Nanobody replacements against a large polyvalent protein associated domain

The starting design is a 119-residue nanobody, modelled with its three CDR loops and part of its framework lying against the target's strands and neighbouring helices. The target is a large polyvalent protein associated domain-containing protein from Pseudomonadota, or possibly one domain of it.

Starting design: ELQLVESGGGLVQAGGSLTVSCAASGFRLRSYVTGWSRQAPGKERELVAAIENDGYTSYADTVKGRFTISRDNAKNTLYLQMNSLKPEDTAMYYCAKLNVFSDSGGDYWGQGTQVTVSG

Target: MATKHFTCAETAKLVRKALKESFPDIKFSVKSSNYSGEASIRLKWIDGPNFKQIKPISKCFKSSYFDGSIDYKGSIYHIMQGQIVRFGADFVLHHRDYSYAAIQKAIDAVYRRFESSFKSIGADKPTLSDYNSGSLWGIRLDGMHDPVHLQVDVFLMKHNDRLNFNKSITAASVIVTHDDGYSRTNGSGISAVPNDL

Backbone model:
């Protein structure tokens, strides 16, 4: 059976379907974008699930990866319903926006957690306007490495409104395998250098 | 107001290393998907590396294992460390704020910095 090749647009449809199955009440913008030689899927949503919930679903459809921690390049092979497939996305890019309500909640939580530190430096509770203007990048609490703006962003990034999710049948139908990409000998676990084409 | 200023390009021998930098102003790098694109003479611009607001990185196949994108949030500066450079890496390198929203081709990028790899 021949390898099935998906275009970037066809791959984006699968990503969209998988996300809808897992989070039926969340509106996702899933767009394919092509540059010569580069294909990307660009995913946007507001509030809702966090990146930890989204990336295991969306990254199933990426055609390759790089592990920067060990400087390792690999190819991702996919099997769907017993057939070898190649998805059409070099990049799967994620952007989560936050409503004003979510930002206010994060500000409240940060202030409540660090209230004594704010008082120690004579700073008032941050406002939504302070966050939106970027002025909170200039405020650093005593003993804290990161500015207040980043403290709010960390809370926002982790928050998911305690959202439950369904298992996506579409994502579950994809078997993602890992080719180490290194040369090896038979049975040694060290990849062999393939002959030139 | 919004500016992306690339620097650090130059001439380097094949097999060598170079780091290019991008100073951002008018927005916080950490709040957006940002990255590096390049354009060689006679070729179309291509995205080579991206970093998402949570720090996750992605690379084009042509640079995997050789290039590393990173971000210094305190300096609001984006970096691209390029190792094992090849003549094929010769290009103008652009820092980019990648638009994941409303339209295709709505990315914003700076004036670029030239990287030339001599064999």

All structures and outcomes here are computed, and none has been measured. Numbering runs sequentially along each chain, without an antibody scheme.

In the binder's CDR2, Glu52 and Asp54 form salt bridges with target Lys55, and Glu52 also hydrogen-bonds to target His94. Arg28 and Arg30 of CDR1 rest on target Trp137, while Asn99, Val100 and Asp107 of CDR3 gather around target Arg42. Binder Leu47, Ser58 and Ala60 cover target Phe91.

Trial 1. What does A50F do in CDR2?

Prediction: The replacement is strongly deleterious. Binder Ala50 only grazes Phe91 and Leu93 on a target strand, and with phenylalanine the nanobody cannot be placed reliably. A light contact need not mean spare room, and the ring probably does not fit.

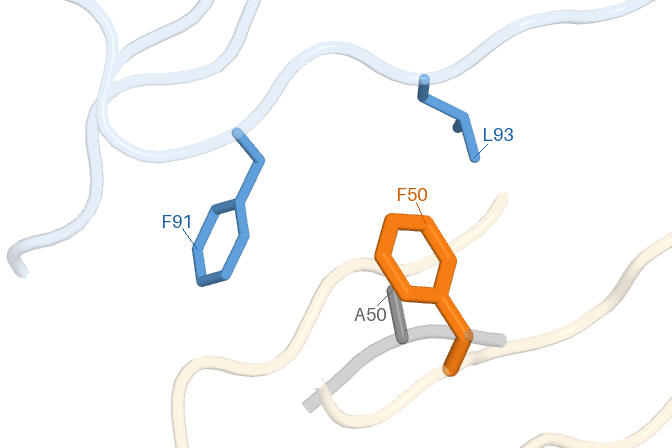
A50F beside target Phe91 and Leu93, with the old side chain gray, the new one orange and the target's residues blue. Only one of the repeated predictions is pictured each time, with dashes for its possible hydrogen bonds; a bond that most other predictions lack is treated as absent in the text.

Trial 2. How does Y59D, at the end of CDR2, fare?

Prediction: Predicted affinity is higher, and this becomes the running best. Binder Tyr59 brushes target Phe91, and Asp59 makes similarly faint contact with target Phe91 and Lys62. Elsewhere, binder Leu47 gains packing against target Glu38. A negative charge may suit the nearby lysine, but no salt bridge appears, so the contacts explain little.

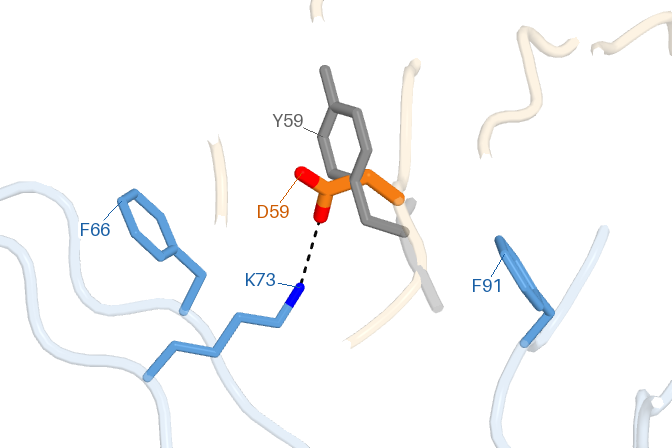
Y59D with target Phe66, Lys73 and Phe91.

Trial 3. What follows from N99L+V100M in CDR3?

Prediction: The pair is expected to stabilize the complex and joins Y59D in the running best. Binder Leu99 keeps asparagine's backbone hydrogen bond to target Arg42. Where Val100 meets target Arg42 and His95, the longer, flexible Met100 also reaches target Leu93 and His94. Binder Tyr56 picks up packing against target Lys59. Wider coverage of the strand is a plausible cause, though neither replacement is tested alone.

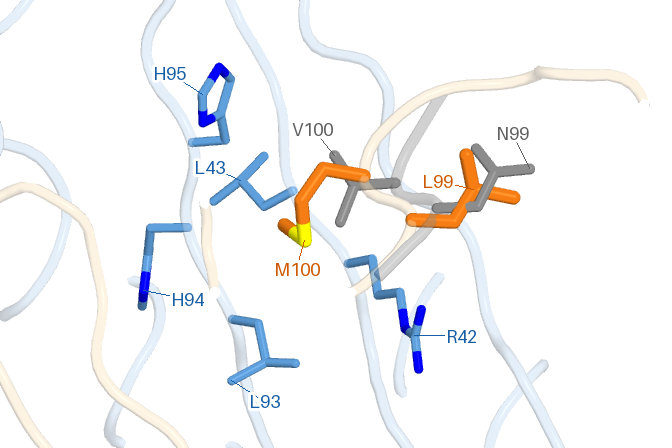
N99L+V100M with target Arg42, Leu93, His94 and His95.

Trial 4. What about E52W+S102M, in CDR2 and CDR3?

Prediction: This variant is expected to be a far weaker binder. In the running best, Glu52 pairs with target Lys55, lies against Leu93 and hydrogen-bonds to both the backbone and side chain of His94, while binder Ser102 contacts target Lys31. The variant has no dependable placement. Trading that polar network for a bulky indole is a likely cause, but S102M may contribute.

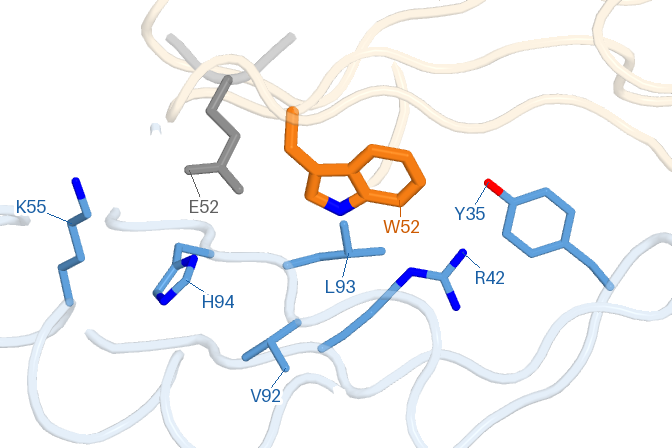
E52W with target Lys55, Leu93 and His94.

Trial 5. How does A50M compare with the running best?

Prediction: Computed affinity is much lower. The light contacts of binder Ala50 with target Phe91 and Leu93 again give way to an uncertain binding arrangement. Flexible methionine fares as poorly as phenylalanine, suggesting that size is the obstacle.

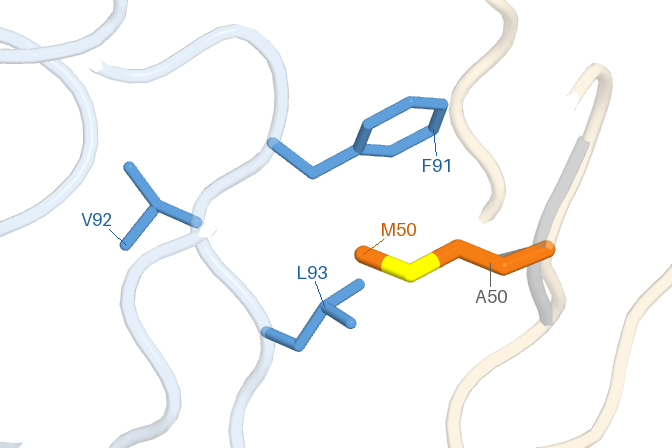
A50M with target Phe91, Val92 and Leu93.

Trial 6. What is the effect of V33A+F101Y, in CDR1 and CDR3?

Prediction: Together they are predicted to destabilize the complex. Binder Val33 sits against target Leu93, whereas Ala33 only skims target His94, and the ring at binder position 101 moves from target Lys44 to Asp97. The nanobody shifts, gaining contacts that include a salt bridge from its Asp59 to target Lys73, but losing packing on target Ser36, Phe51 and Tyr65. Those losses may outweigh the gains, and either replacement could be responsible.

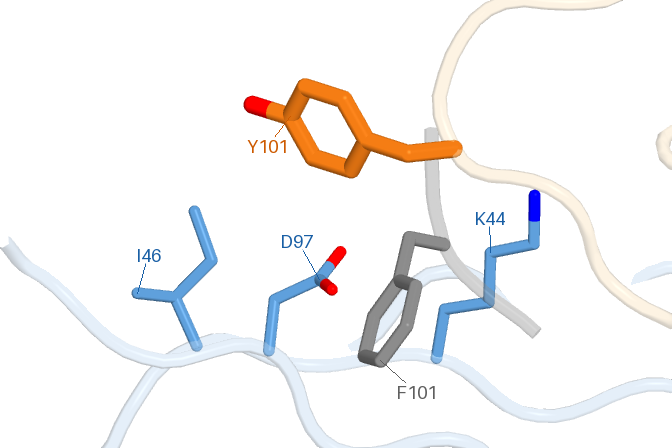
F101Y with target Lys44, Ile46 and Asp97.

Trial 7. What happens with R28I+L99E, in the same two loops?

Prediction: The combination is neutral and is not carried forward. Binder Arg28 lies against target Trp137, while Ile28 only brushes it and target residues 132 to 134. Binder Glu99 keeps the hydrogen bond to target Arg42. That bond uses the binder's backbone, which may explain why such different side chains preserve it.

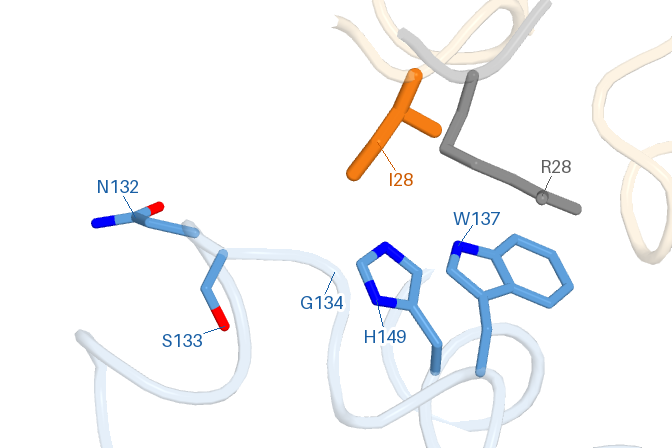
R28I with target Asn132, Ser133, Gly134 and Trp137.

Trial 8. What does a larger ring do in CDR3, with F101W?

Prediction: Modelled affinity is about the same, and Phe101 stays. Both rings rest against Lys44 on a target strand, so the extra aromatic surface finds no new partner.

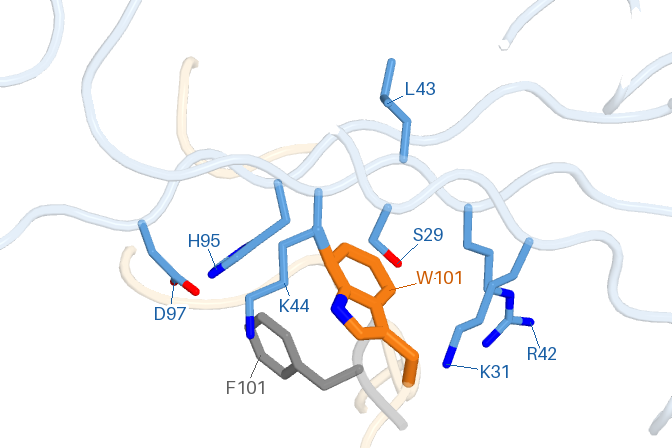
F101W with target Lys31, Arg42, Lys44 and Asp97.

Trial 9. And a small polar side chain there, with F101S?

Prediction: This too is neutral, leaving the running best unchanged. Binder Ser101 gives up the packing against target Lys44 and has no consistent contact of its own. Since both enlarging and removing the ring are tolerated, that packing seems to contribute little.

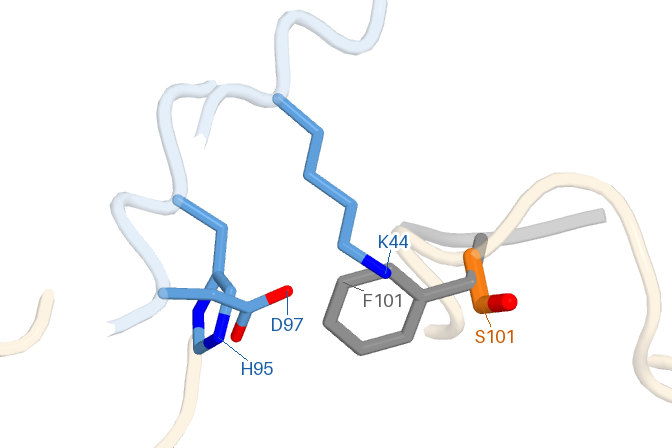
F101S with target Lys44, His95 and Asp97.

Trial 10. How does the design respond to V33Y in CDR1?

Prediction: The replacement is predicted to destabilize the complex severely. Binder Val33 makes a nonpolar contact with target Leu93, and with tyrosine no convincing docked arrangement emerges. The space probably suits a compact side chain. Trial 6 is consistent with alanine being too small, although it does not isolate that change.

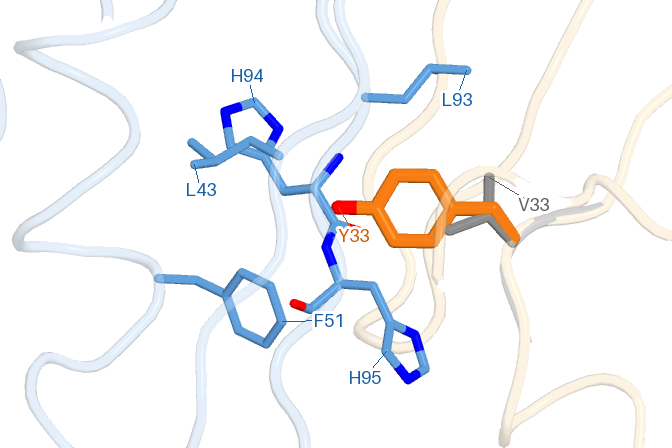
V33Y with target Leu93, His94 and His95.

Trial 11. What comes of R28S+S31V, both in CDR1?

Prediction: A much weaker binder is expected. Binder Ser28 retains arginine's contact with target Trp137 and adds a hydrogen bond to target Asp153. Binder Val31 also meets that aspartate, whereas Ser31 only grazes target His95. The nanobody shifts, however. Its Asn53 settles against target Phe51 and Met157, while its Glu52 loses both the packing on target Leu93 and the bond to the His94 backbone. New helix contacts apparently fail to make up for a disturbed hold on the strand.

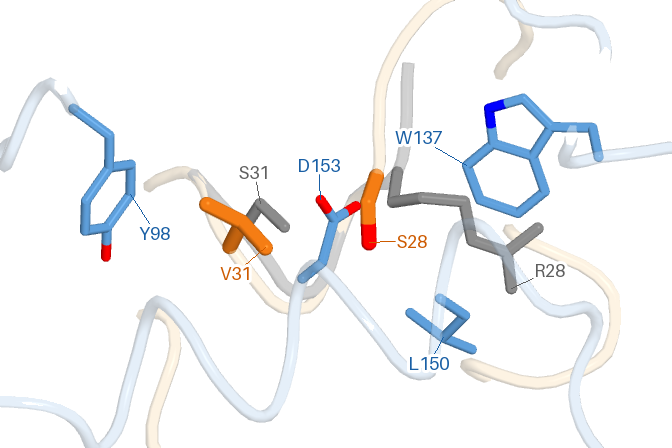
R28S+S31V with target Tyr98, Trp137, Leu150 and Asp153.

Trial 12. What does N53Q do in CDR2?

Prediction: It is beneficial and enters the running best. Binder Asn53 makes only glancing contact with target Phe51, His95, Arg96 and Met157. Gln53 packs against Phe51 and His95 and hydrogen-bonds to the backbone of Arg96. The extra methylene probably brings the same amide within reach of the strand. In the framework, the backbone of binder Arg45 also gains a hydrogen bond to target Ser36.

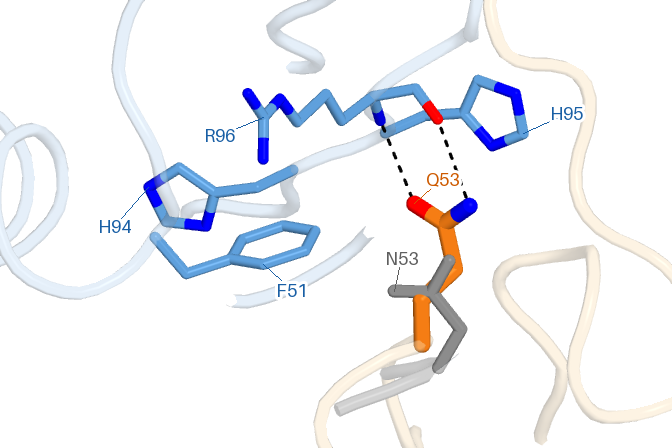
N53Q with target Phe51, His94, His95 and Arg96.

Trial 13. How does L98I in CDR3 fare?

Prediction: Expected affinity is essentially unchanged, so Leu98 remains. Both isomers make only slight contact with target Arg42 and Leu93, and the position of the branch seems unimportant. The framework trades contacts with target Ser36 for packing on target Glu38.

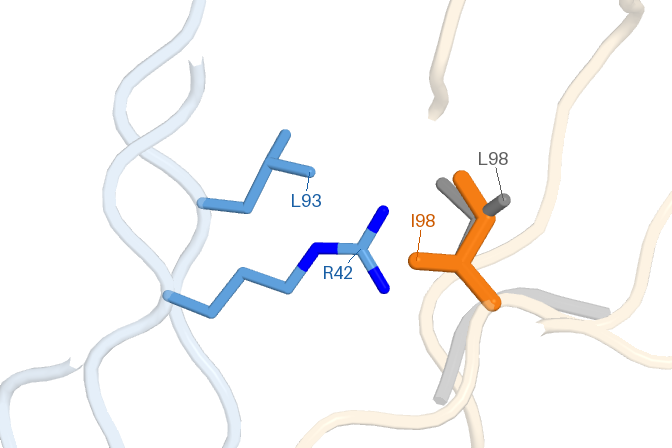
L98I with target Arg42 and Leu93.

Trial 14. What happens when R30F puts a ring in CDR1?

Prediction: The replacement is neutral and is not kept. In the running best, Arg30 lies on target Leu150 and forms a salt bridge with target Asp153. Phe30 packs against both, and against Met157 in the same helical stretch. Added nonpolar contact may offset the lost charge pair.

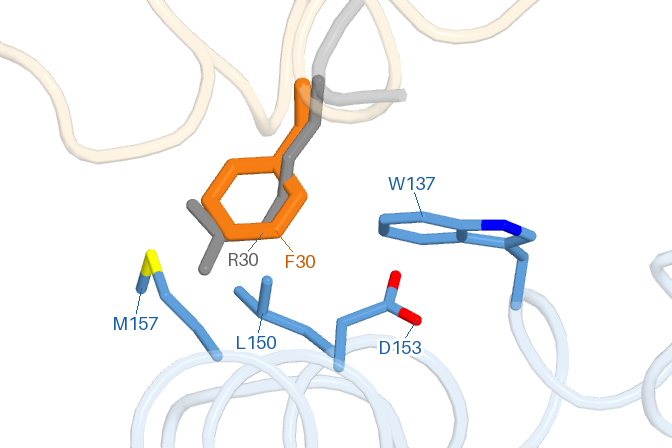
R30F with target Trp137, Leu150, Asp153 and Met157.

Trial 15. What about S102L in CDR3?

Prediction: The variant is expected to bind about as well as the running best, which stands. Neither serine nor leucine holds a lasting contact with the target here, so the added hydrophobic surface seems to go unused. Elsewhere, contacts with target Ser36 are lost, and binder Asp107 replaces binder Glu46 as the like charge near target Glu38.

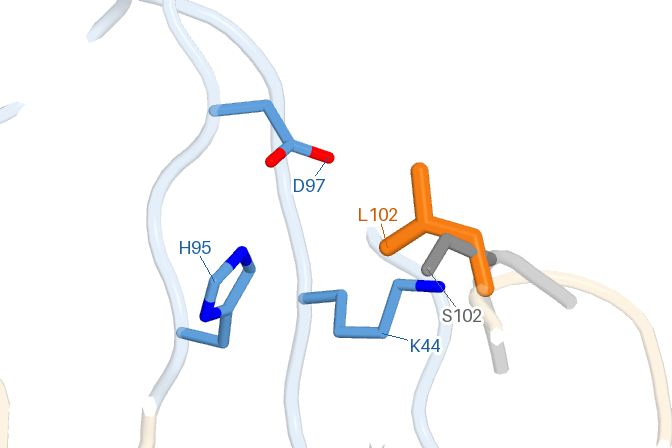
S102L with target Lys44, His95 and Asp97.

Trial 16. What is the effect of E52Y in CDR2?

Prediction: Predicted affinity is far lower. Binder Tyr52 still touches target Leu93, but glutamate's salt bridge to target Lys55 and hydrogen bonds to target His94 are gone, and the nanobody sits differently. This single replacement supports what trials 4 and 11 suggest, that the carboxylate helps anchor the binder and an aromatic ring cannot stand in for it.

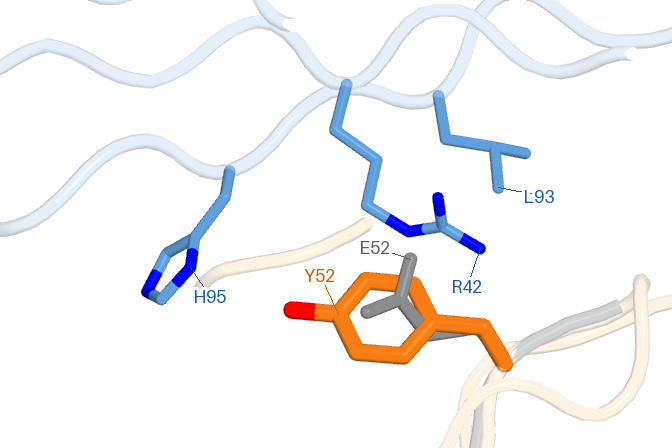
E52Y with target Arg42, Leu93 and His95.

Trial 17. How does R28F in CDR1 compare?

Prediction: It is neutral, and Arg28 is retained. Binder Phe28 rests on target Trp137 as arginine does, and also meets target Gly134. Packing gained elsewhere on target Trp137, Glu38 and Tyr65 comes with lost contacts at target Ser36. Pairing aromatic rings here offers no evident advantage.

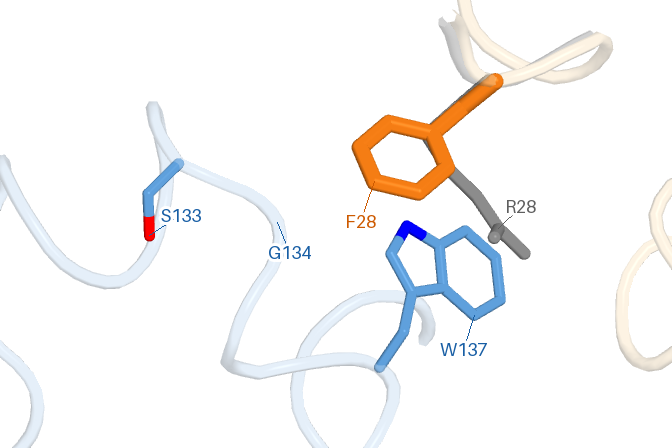
R28F with target Ser133, Gly134 and Trp137.

The best design overall comes from trial 12 and carries N53Q+Y59D+N99L+V100M. Its interface is modelled with confidence, and it is expected to be a far stronger binder than the starting design.

Final design: ELQLVESGGGLVQAGGSLTVSCAASGFRLRSYVTGWSRQAPGKERELVAAIEQDGYTSDADTVKGRFTISRDNAKNTLYLQMNSLKPEDTAMYYCAKLLMFSDSGGDYWGQGTQVTVSG

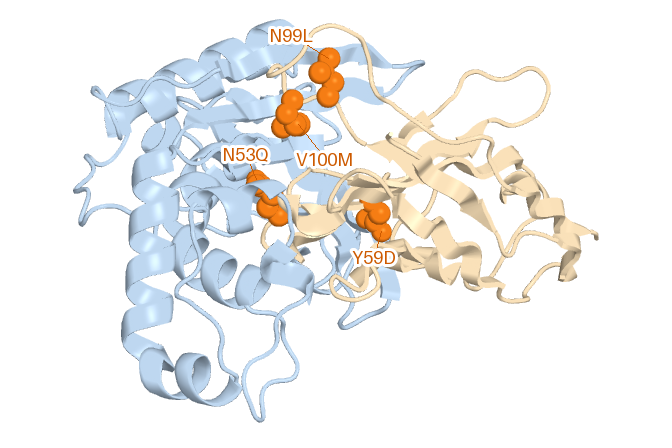
The whole final complex, with the target pale blue, the binder pale orange and the side chains that differ from the start as orange spheres.

What does this target want from a binder? The predictions favor a close fit along the target strand from Phe91 to Arg96. Binder position 52 appears central, with a glutamate that pairs with target Lys55 and hydrogen-bonds to target His94. Beside it, glutamine is favored at 53, where it reaches the backbone of target Arg96. Binder Leu99 and Met100 are favored as a pair, with methionine spanning target Arg42 and Leu93 to His95. Aspartate is preferred to tyrosine at binder position 59, for reasons the contacts leave unclear.

The predictions also favor keeping binder Ala50 small and Val33 compact and nonpolar. Binder positions 28, 30, 98, 99, 101 and 102 each accept some replacements with little computed effect. The changes to avoid are bulky side chains at 33 or 50, aromatic rings at 52, and combinations that gain outlying contacts while pulling Glu52 from its place on the strand.